# Changing a minibinder against an ASCH domain-containing protein

The starting design is a minibinder of 77 residues that lays its first strand alongside a strand of its target, an ASCH domain-containing protein from the bacterial candidate phyla.

Target: MCTHKMKLEREPFEKIIRGQKIIESRLYDEKRRQINIGDHIEFISIRNPSKKILTKVKALYRYDSFKDLFSDLPSDYFGSISKTELIREIKTFYSEDEERKYGVIGIKIELLK

Starting design: MKKRVIEVDIDKDRKVRVTLYTEDDGEVRMILKFSSKKGRKIEEDVALIRGKDAKEYYKKIKELILEDREEEILKLI

Predicted complex (target, then binder):
Amino acid sequence: MCTHKMKLEREPFEKIIRGQKIIESRLYDEKRRQINIGDHIEFISIRNPSKKILTKVKALYRYDSFKDLFSDLPSDYFGSISKTELIREIKTFYSEDEERKYGVIGIKIELLK
Amino acid sequence: MKKRVIEVDIDKDRKVRVTLYTEDDGEVRMILKFSSKKGRKIEEDVALIRGKDAKEYYKKIKELILEDREEEILKLI
Repeated sequence: MCTHKMKLEREPFEKIIRGQKIIESRLYDEKRRQINIGDHIEFISIRNPSKKILTKVKALYRYDSFKDLFSDLPSDYFGSISKTELIREIKTFYSEDEERKYGVIGIKIELLK
Repeated sequence: MKKRVIEVDIDKDRKVRVTLYTEDDGEVRMILKFSSKKGRKIEEDVALIRGKDAKEYYKKIKELILEDREEEILKLI
């Protein structure tokens, strides 16, 4: 079991705390390839680095693209009201070239006490 | 061809991997892999499901995983 550190913007960070977001989406890059089911992820708020939450990895969803990922799973599990907003937001973080190079991963998490 | 992989633990000793392939012509096949740890040995069972049944099983398995009901996957087989 390993603990991974990942940064989050304030809104998704708060949604995990409220139980409104249970799947985090990322590129399946070298760092994410190290994550296994049962590992822990410590999320750190970018805007308030003293705020941290600990989660457990419950399931991994590996897809070719974010479009496929967001189409296959309910948008509310990602903390959003719509797939359109999910796609628009994710494009501000990752390019299509990176998406094709790495693929994508959804990480289902459980908030630990 | 599109590929989707879902991985989840049922418990400390058992895990499931679901791979869904969708061909360009729309044909679908699902590979369902069960892994069981028994002592130091790992036992694996594999089922291949095609067509409409693959779509139906995939939808149900995906729902069970999202709802934290992973152990019910074993009842589908």

All structures and effects on binding described here are computed, not measured, and reflect how a structure prediction model rates the interface.

The binder's Val5 and Glu7 make backbone hydrogen bonds with target Arg62 and Leu60, pairing the strands. Binder Ile6, Val8 and Asp9 rest against target Tyr61, Ala59 and Ile37, respectively, while binder Lys2 and Arg4 form salt bridges with target Asp68 and Asp72. From the binder's first helix, Tyr58 and Lys62 also engage target Asp72, and Leu66 covers target Leu73, Pro74 and Tyr77. The end of that helix and the following loop hold target Lys108.

Each variant is compared with the baseline, the best design so far.

## Arginine 4 to methionine and valine 5 to aspartate

The calculation strongly disfavors this pair. Met4 still touches target Tyr63 but gives up arginine's packing and salt bridge with target Asp72. Asp5 keeps the strand pairing and adds a salt bridge to target Arg62. The lost charge at position 4 may be costly, as may aspartate's poor fit to strand conformations.

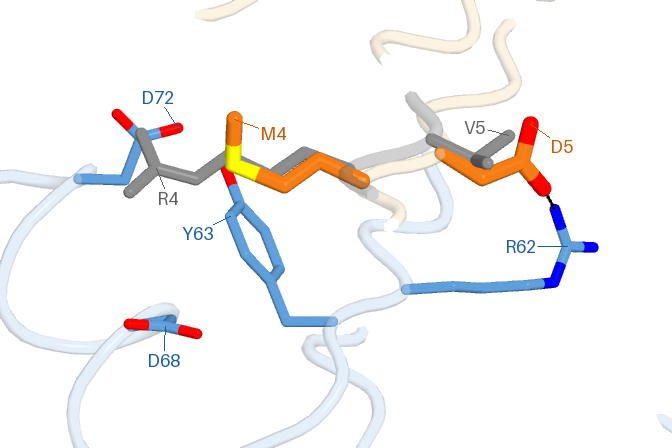
Arginine 4 to methionine and valine 5 to aspartate, with old side chains in gray, new ones in orange, and target Arg62, Tyr63, Asp68 and Asp72 in blue. Throughout, dashed lines are the polar contacts of just the one model drawn; a bond that most other predictions lack is treated as absent in the text.

## Lysine 2 to histidine and isoleucine 65 to phenylalanine

This variant scores far below the baseline. Lys2 had paired with target Asp68, and the backbone of Ile65 with target Lys108. The binder can no longer be placed reliably, so there are no new contacts to explain the result.

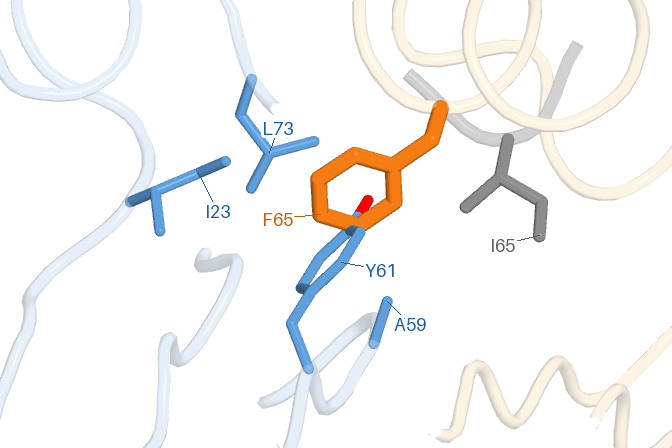
Isoleucine 65 to phenylalanine, superimposed on the earlier pose, with target Ile23, Ala59, Tyr61 and Leu73.

## Valine 5 to tyrosine and isoleucine 65 to methionine

Predicted affinity is essentially unchanged, and the baseline stays. In a shifted pose, Tyr5 meets target Asp64 instead of Arg62, and Met65 adds contact with target Tyr61. Binder Arg4 takes over from Lys2 as the partner of target Asp68. Gains and losses appear to cancel.

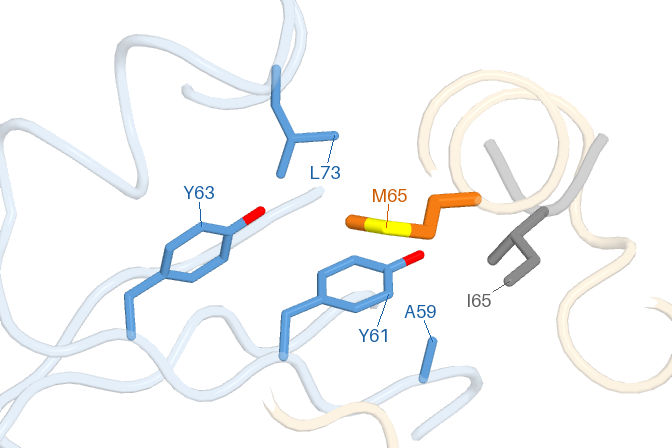
Isoleucine 65 to methionine, with target Ala59, Tyr61, Tyr63 and Leu73.

## Glutamate 7 to isoleucine

The predicted effect is positive, and this variant becomes the baseline. Position 7 keeps its backbone bond to target Leu60 but trades a salt bridge with target Arg62 for packing against target Ile37. Isoleucine is branched near the backbone and suits strands, and its nonpolar contact is plausibly worth more here than the charge pair.

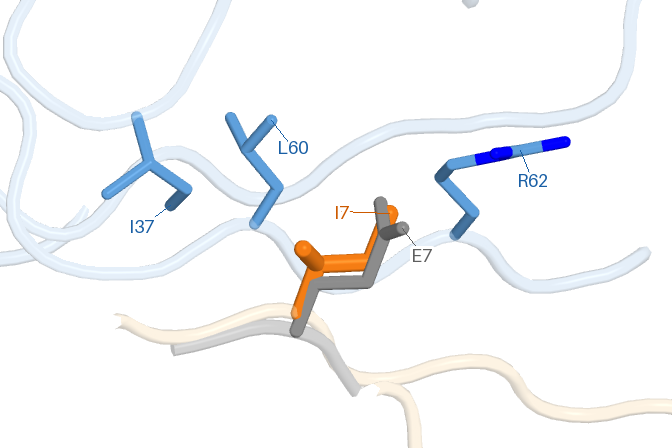
Glutamate 7 to isoleucine, with target Ile37, Leu60 and Arg62.

## Methionine 1 to isoleucine and isoleucine 6 to valine

Predicted affinity is much lower. Met1 only grazed target Asp64, and Ile1 finds no lasting partner. The shorter Val6 lies against target Tyr63 instead of Tyr61, and binder Lys3 loses its backbone hydrogen bond to target Asp64. Position 6, being central to the strand pairing, is the likelier cause, though it is not tested alone.

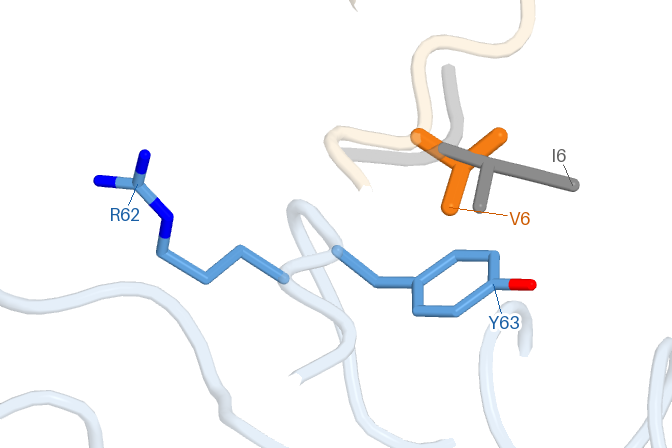
Isoleucine 6 to valine, with the old binder superimposed on the new pose beside target Arg62 and Tyr63.

## Valine 8 to isoleucine

The variant scores far below the baseline. Ile8 contacts target Tyr61 instead of Ala59, and the pose shifts: at the other end of the strand, binder Lys2 and Lys3 let go of target Asp68 and Asp64. The space beside Ala59 may be too tight for even one extra carbon.

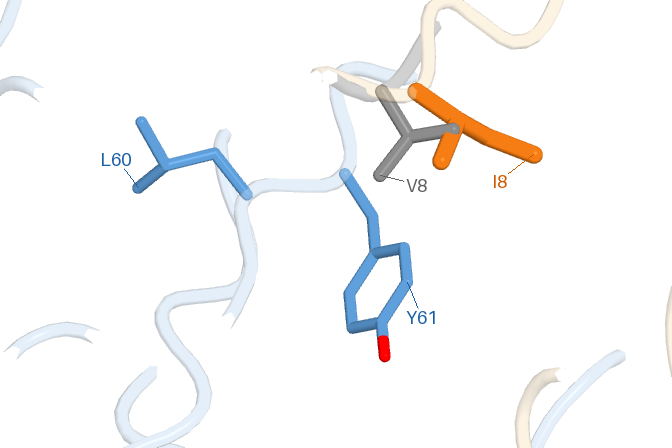
Valine 8 to isoleucine, with the old binder superimposed on the new pose beside target Leu60 and Tyr61.

## Isoleucine 6 to tryptophan and aspartate 68 to serine

Together these changes have a large negative predicted effect. Trp6 reaches beyond target Tyr61 to Tyr63 and Leu73, but binder Tyr58 loses its hydrogen bond to Tyr63. In the binder's loop, Ser68 cannot keep aspartate's salt bridge with target Lys108. Crowding by the large ring, the missing charge, or both could outweigh the added contact.

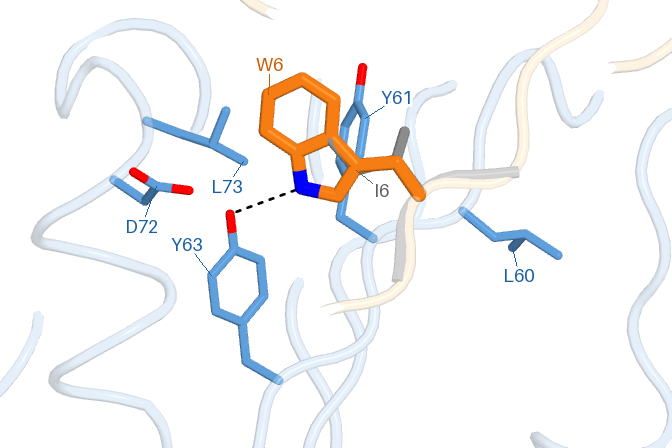
Isoleucine 6 to tryptophan, with target Leu60, Tyr61, Tyr63, Asp72 and Leu73.

## Glutamate 70 to histidine

This change is heavily disfavored by the calculation. In the binder's second helix, Glu70 only brushed target Lys108, and His70 only brushes target Ala59 and Tyr61. Binder Arg4 and Tyr58 lose their packing against target Asp72, but the contacts at position 70 do not explain so large a drop.

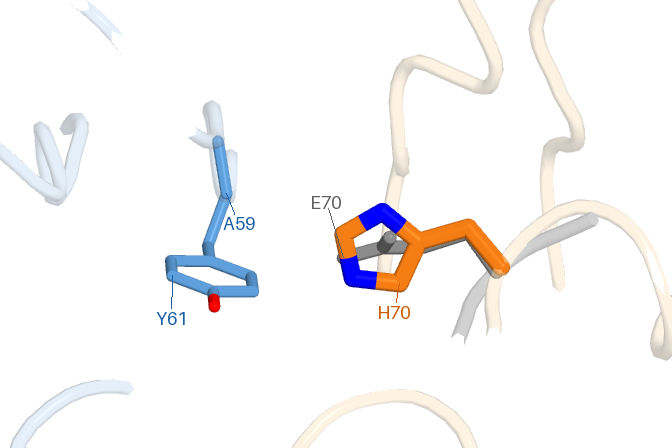
Glutamate 70 to histidine, with the old binder superimposed on the new pose beside target Ala59 and Tyr61.

## Arginine 4 to glutamine and isoleucine 6 to tyrosine

Predicted affinity falls sharply. No trustworthy pose emerges, so any explanation is tentative. Neutral glutamine cannot reproduce the salt bridge to target Asp72, and tyrosine may be too bulky where Ile6 met target Tyr61.

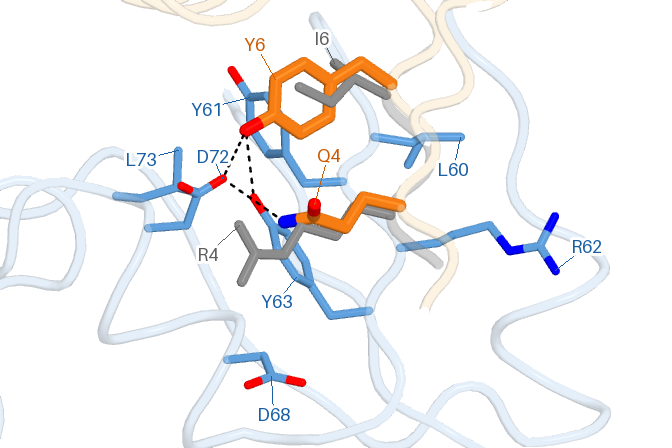
Arginine 4 to glutamine and isoleucine 6 to tyrosine, with target residues including Tyr61, Tyr63 and Asp72.

## Valine 8 to threonine and arginine 40 to asparagine

The calculation favors this pair, and both changes enter the baseline. Threonine, nearly the shape of valine, preserves the contact with target Ala59 and adds a hydrogen bond to the backbone of target Lys58. Binder loop position 40 has no persistent target contact before or after. The new bond is a plausible source of the gain, although Asn40 may contribute indirectly.

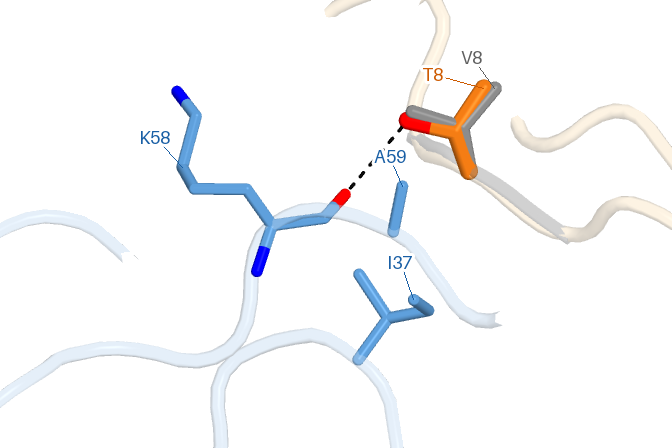
Valine 8 to threonine, with target Ile37, Lys58 and Ala59.

## Aspartate 9 to glycine and tyrosine 57 to leucine

The predicted effect is strongly negative. Glycine removes the side chain that lay against target Ile37, and the binder's placement becomes uncertain. Binder Tyr57 had no stable contact with the target, but it may support the binder's own fold from the first helix.

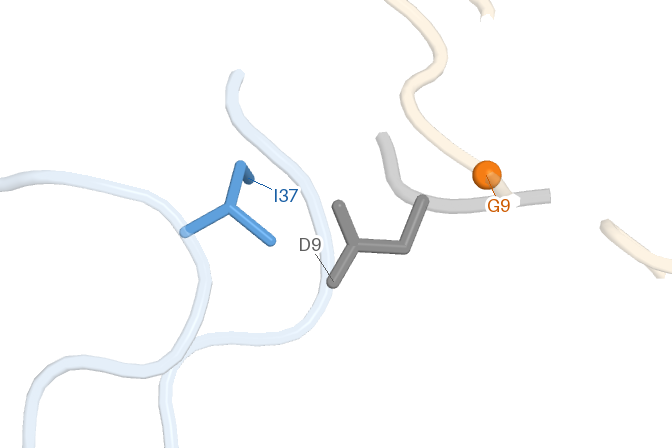
Aspartate 9 to glycine, superimposed on the earlier pose, with target Ile37.

## Valine 5 to isoleucine and aspartate 25 to asparagine

This variant scores about level with the baseline and is not kept. Ile5 retains the backbone bond to target Arg62 and adds packing against it, while binder loop position 25 remains without a steady partner. The extra packing seems to offer little.

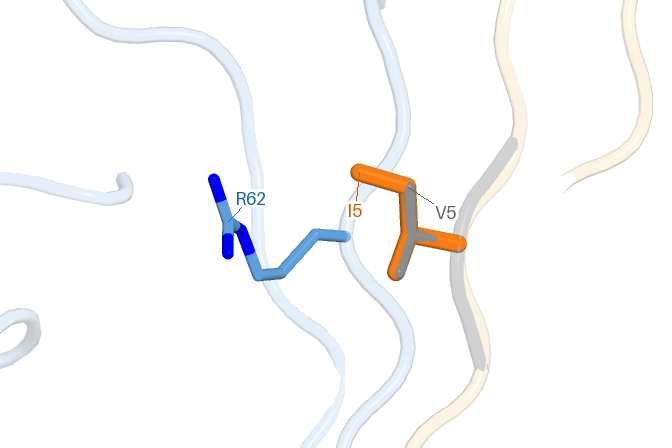
Valine 5 to isoleucine, with target Arg62.

## Aspartate 9 to glycine and tyrosine 58 to phenylalanine

Predicted affinity is higher, and both changes are carried forward. Gly9 makes only glancing contact with target Ile37 and Lys58. Binder Phe58 lacks the hydroxyl that bonded to target Tyr63 and Asp72, and now hardly reaches either. These reduced contacts do not explain the gain. Glycine 9 is evidently tolerated in this setting, which suggests that the earlier drop involved tyrosine 57 to leucine.

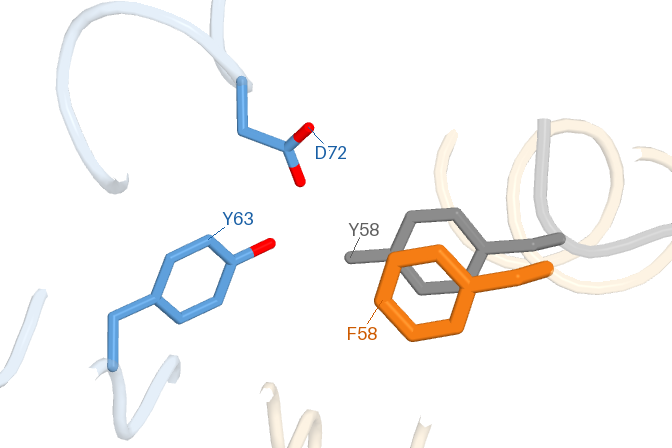
Tyrosine 58 to phenylalanine, with target Tyr63 and Asp72.

## Arginine 4 to tyrosine and glycine 9 to leucine

The pair scores far below the new baseline. Leu9 restores packing against target Ile37, and Tyr4 stays against target Tyr63 but loses arginine's hold on target Asp72. As with methionine at position 4, contact with Tyr63 seems insufficient on its own.

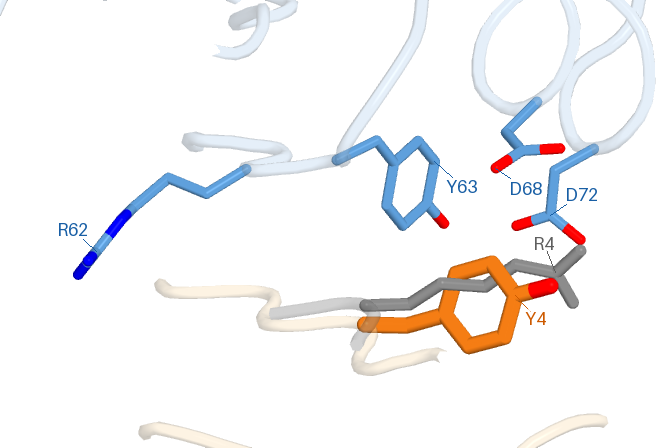
Arginine 4 to tyrosine, with target Arg62, Tyr63, Asp68 and Asp72.

## Valine 5 to methionine and threonine 8 to leucine

These changes are strongly disfavored by the calculation. Met5 adds packing against target Arg62. Leu8 still meets target Ala59 but has no hydroxyl to bond with the backbone of target Lys58, and binder Lys62 loses contact with target Leu73 and the backbone of Asp72. The result fits a preference for a small residue at position 8, though Met5 may share the cost.

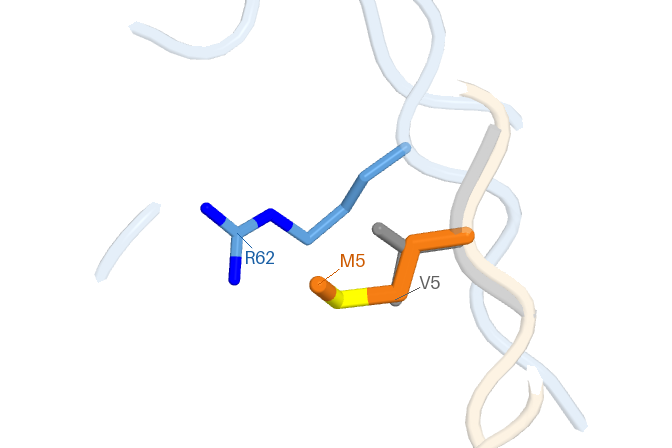
Valine 5 to methionine, with target Arg62.

## Valine 5 to isoleucine and serine 35 to alanine

Predicted affinity is lower. The strand pairing slips by a residue: binder Ile6 takes over the backbone bond to target Arg62, and Ile5 replaces Arg4 against target Tyr63. Position 35, in the binder's third strand, holds no steady contact in either form. The slip may explain the decline, but neither change is isolated as its cause.

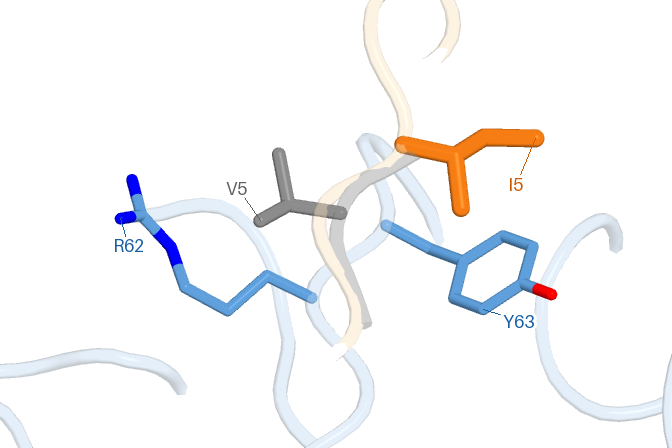
Valine 5 to isoleucine, with target Arg62 and Tyr63.

## Arginine 4 to lysine and aspartate 25 to asparagine

The predicted effect is negative. Lys4 keeps the positive charge yet leaves target Tyr63 and Asp72, merely skimming target Arg62 and Asp64. The backbone bond to Arg62 again passes from binder Val5 to Ile6. Asn25 has no regular target contact and appeared earlier in a neutral variant, so arginine's longer reach and flat charged group probably matter.

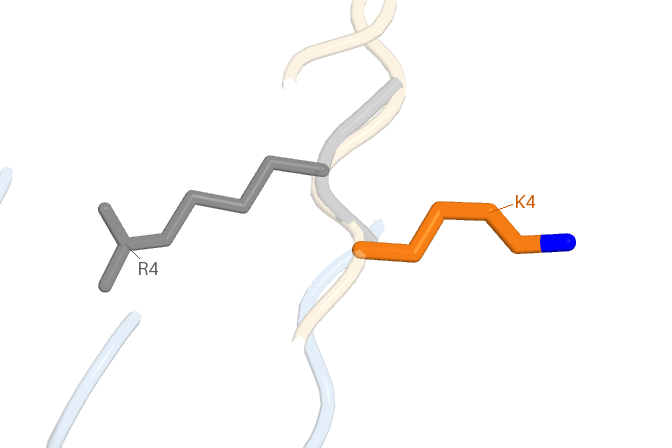
Arginine 4 to lysine, with the old binder superimposed on the new pose and no target residue near enough to draw.

## Valine 5 to isoleucine and aspartate 13 to asparagine

This variant scores far below the baseline. Ile5 moves onto target Tyr63 and Ile6 pairs with target Arg62, while binder Lys2 and Lys3 lose their bonds to target Asp68 and Asp64. Binder loop position 13 makes no lasting contact either way. The slipped strand is a likely liability, but the contacts do not reveal why the variants containing Ile5 differ so widely.

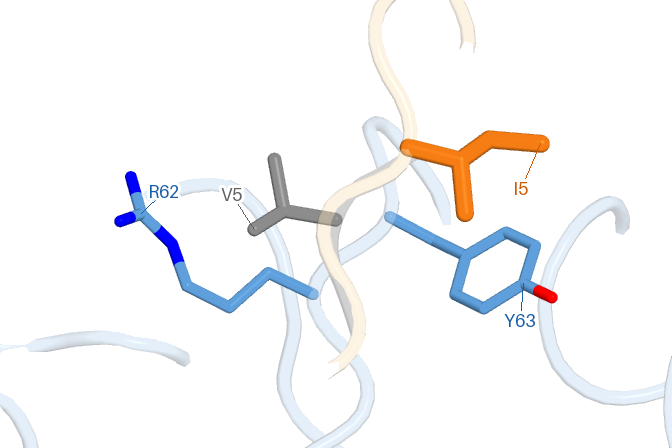
Valine 5 to isoleucine, beside target Arg62 and Tyr63.

## The resulting design

The best design combines glutamate 7 to isoleucine, valine 8 to threonine, aspartate 9 to glycine, arginine 40 to asparagine and tyrosine 58 to phenylalanine. It scores far above the start, and its interface is predicted with confidence.

Final design: MKKRVIITGIDKDRKVRVTLYTEDDGEVRMILKFSSKKGNKIEEDVALIRGKDAKEYFKKIKELILEDREEEILKLI

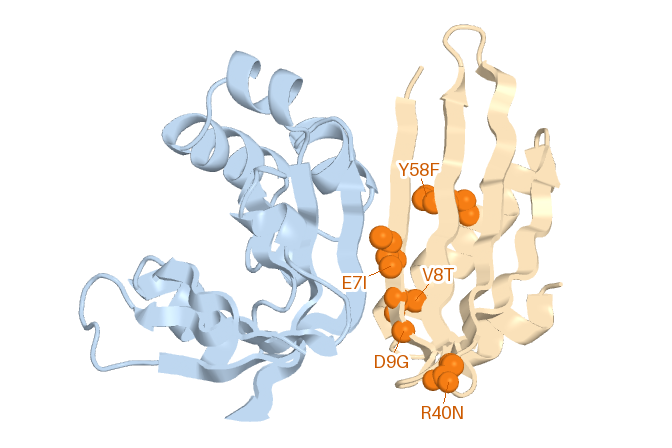
The final complex, with the target in pale blue, the binder in pale orange and side chains that differ from the start as orange spheres.

## What this target wants from a binder

The predictions favor a binder strand held in a particular alignment, with the backbones of positions 5 and 7 paired to target Arg62 and Leu60. At position 7 they prefer nonpolar isoleucine, against target Ile37, to glutamate. At position 8 they favor a small side chain beside target Ala59, with threonine also able to bond to the backbone of target Lys58. Arginine suits position 4, where it spans target Tyr63 and Asp72, and isoleucine suits position 6, against target Tyr61. Every variant replacing either is disfavored, although each carries a second change. Valine suffices at position 5.

Around the strand, the favored design keeps binder Lys2 and Lys62 opposite target Asp68 and Asp72, binder Asp68 opposite target Lys108, and binder Leu66 on the nonpolar patch of target Leu73, Pro74 and Tyr77. Binder Gly9 and Phe58 are favored as a pair.

The calculations argue against enlarging position 8, putting an aromatic ring at position 6, or giving up arginine at position 4. They also warn against judging a change by its added contacts alone, since those can come with a slipped strand or lost bonds elsewhere.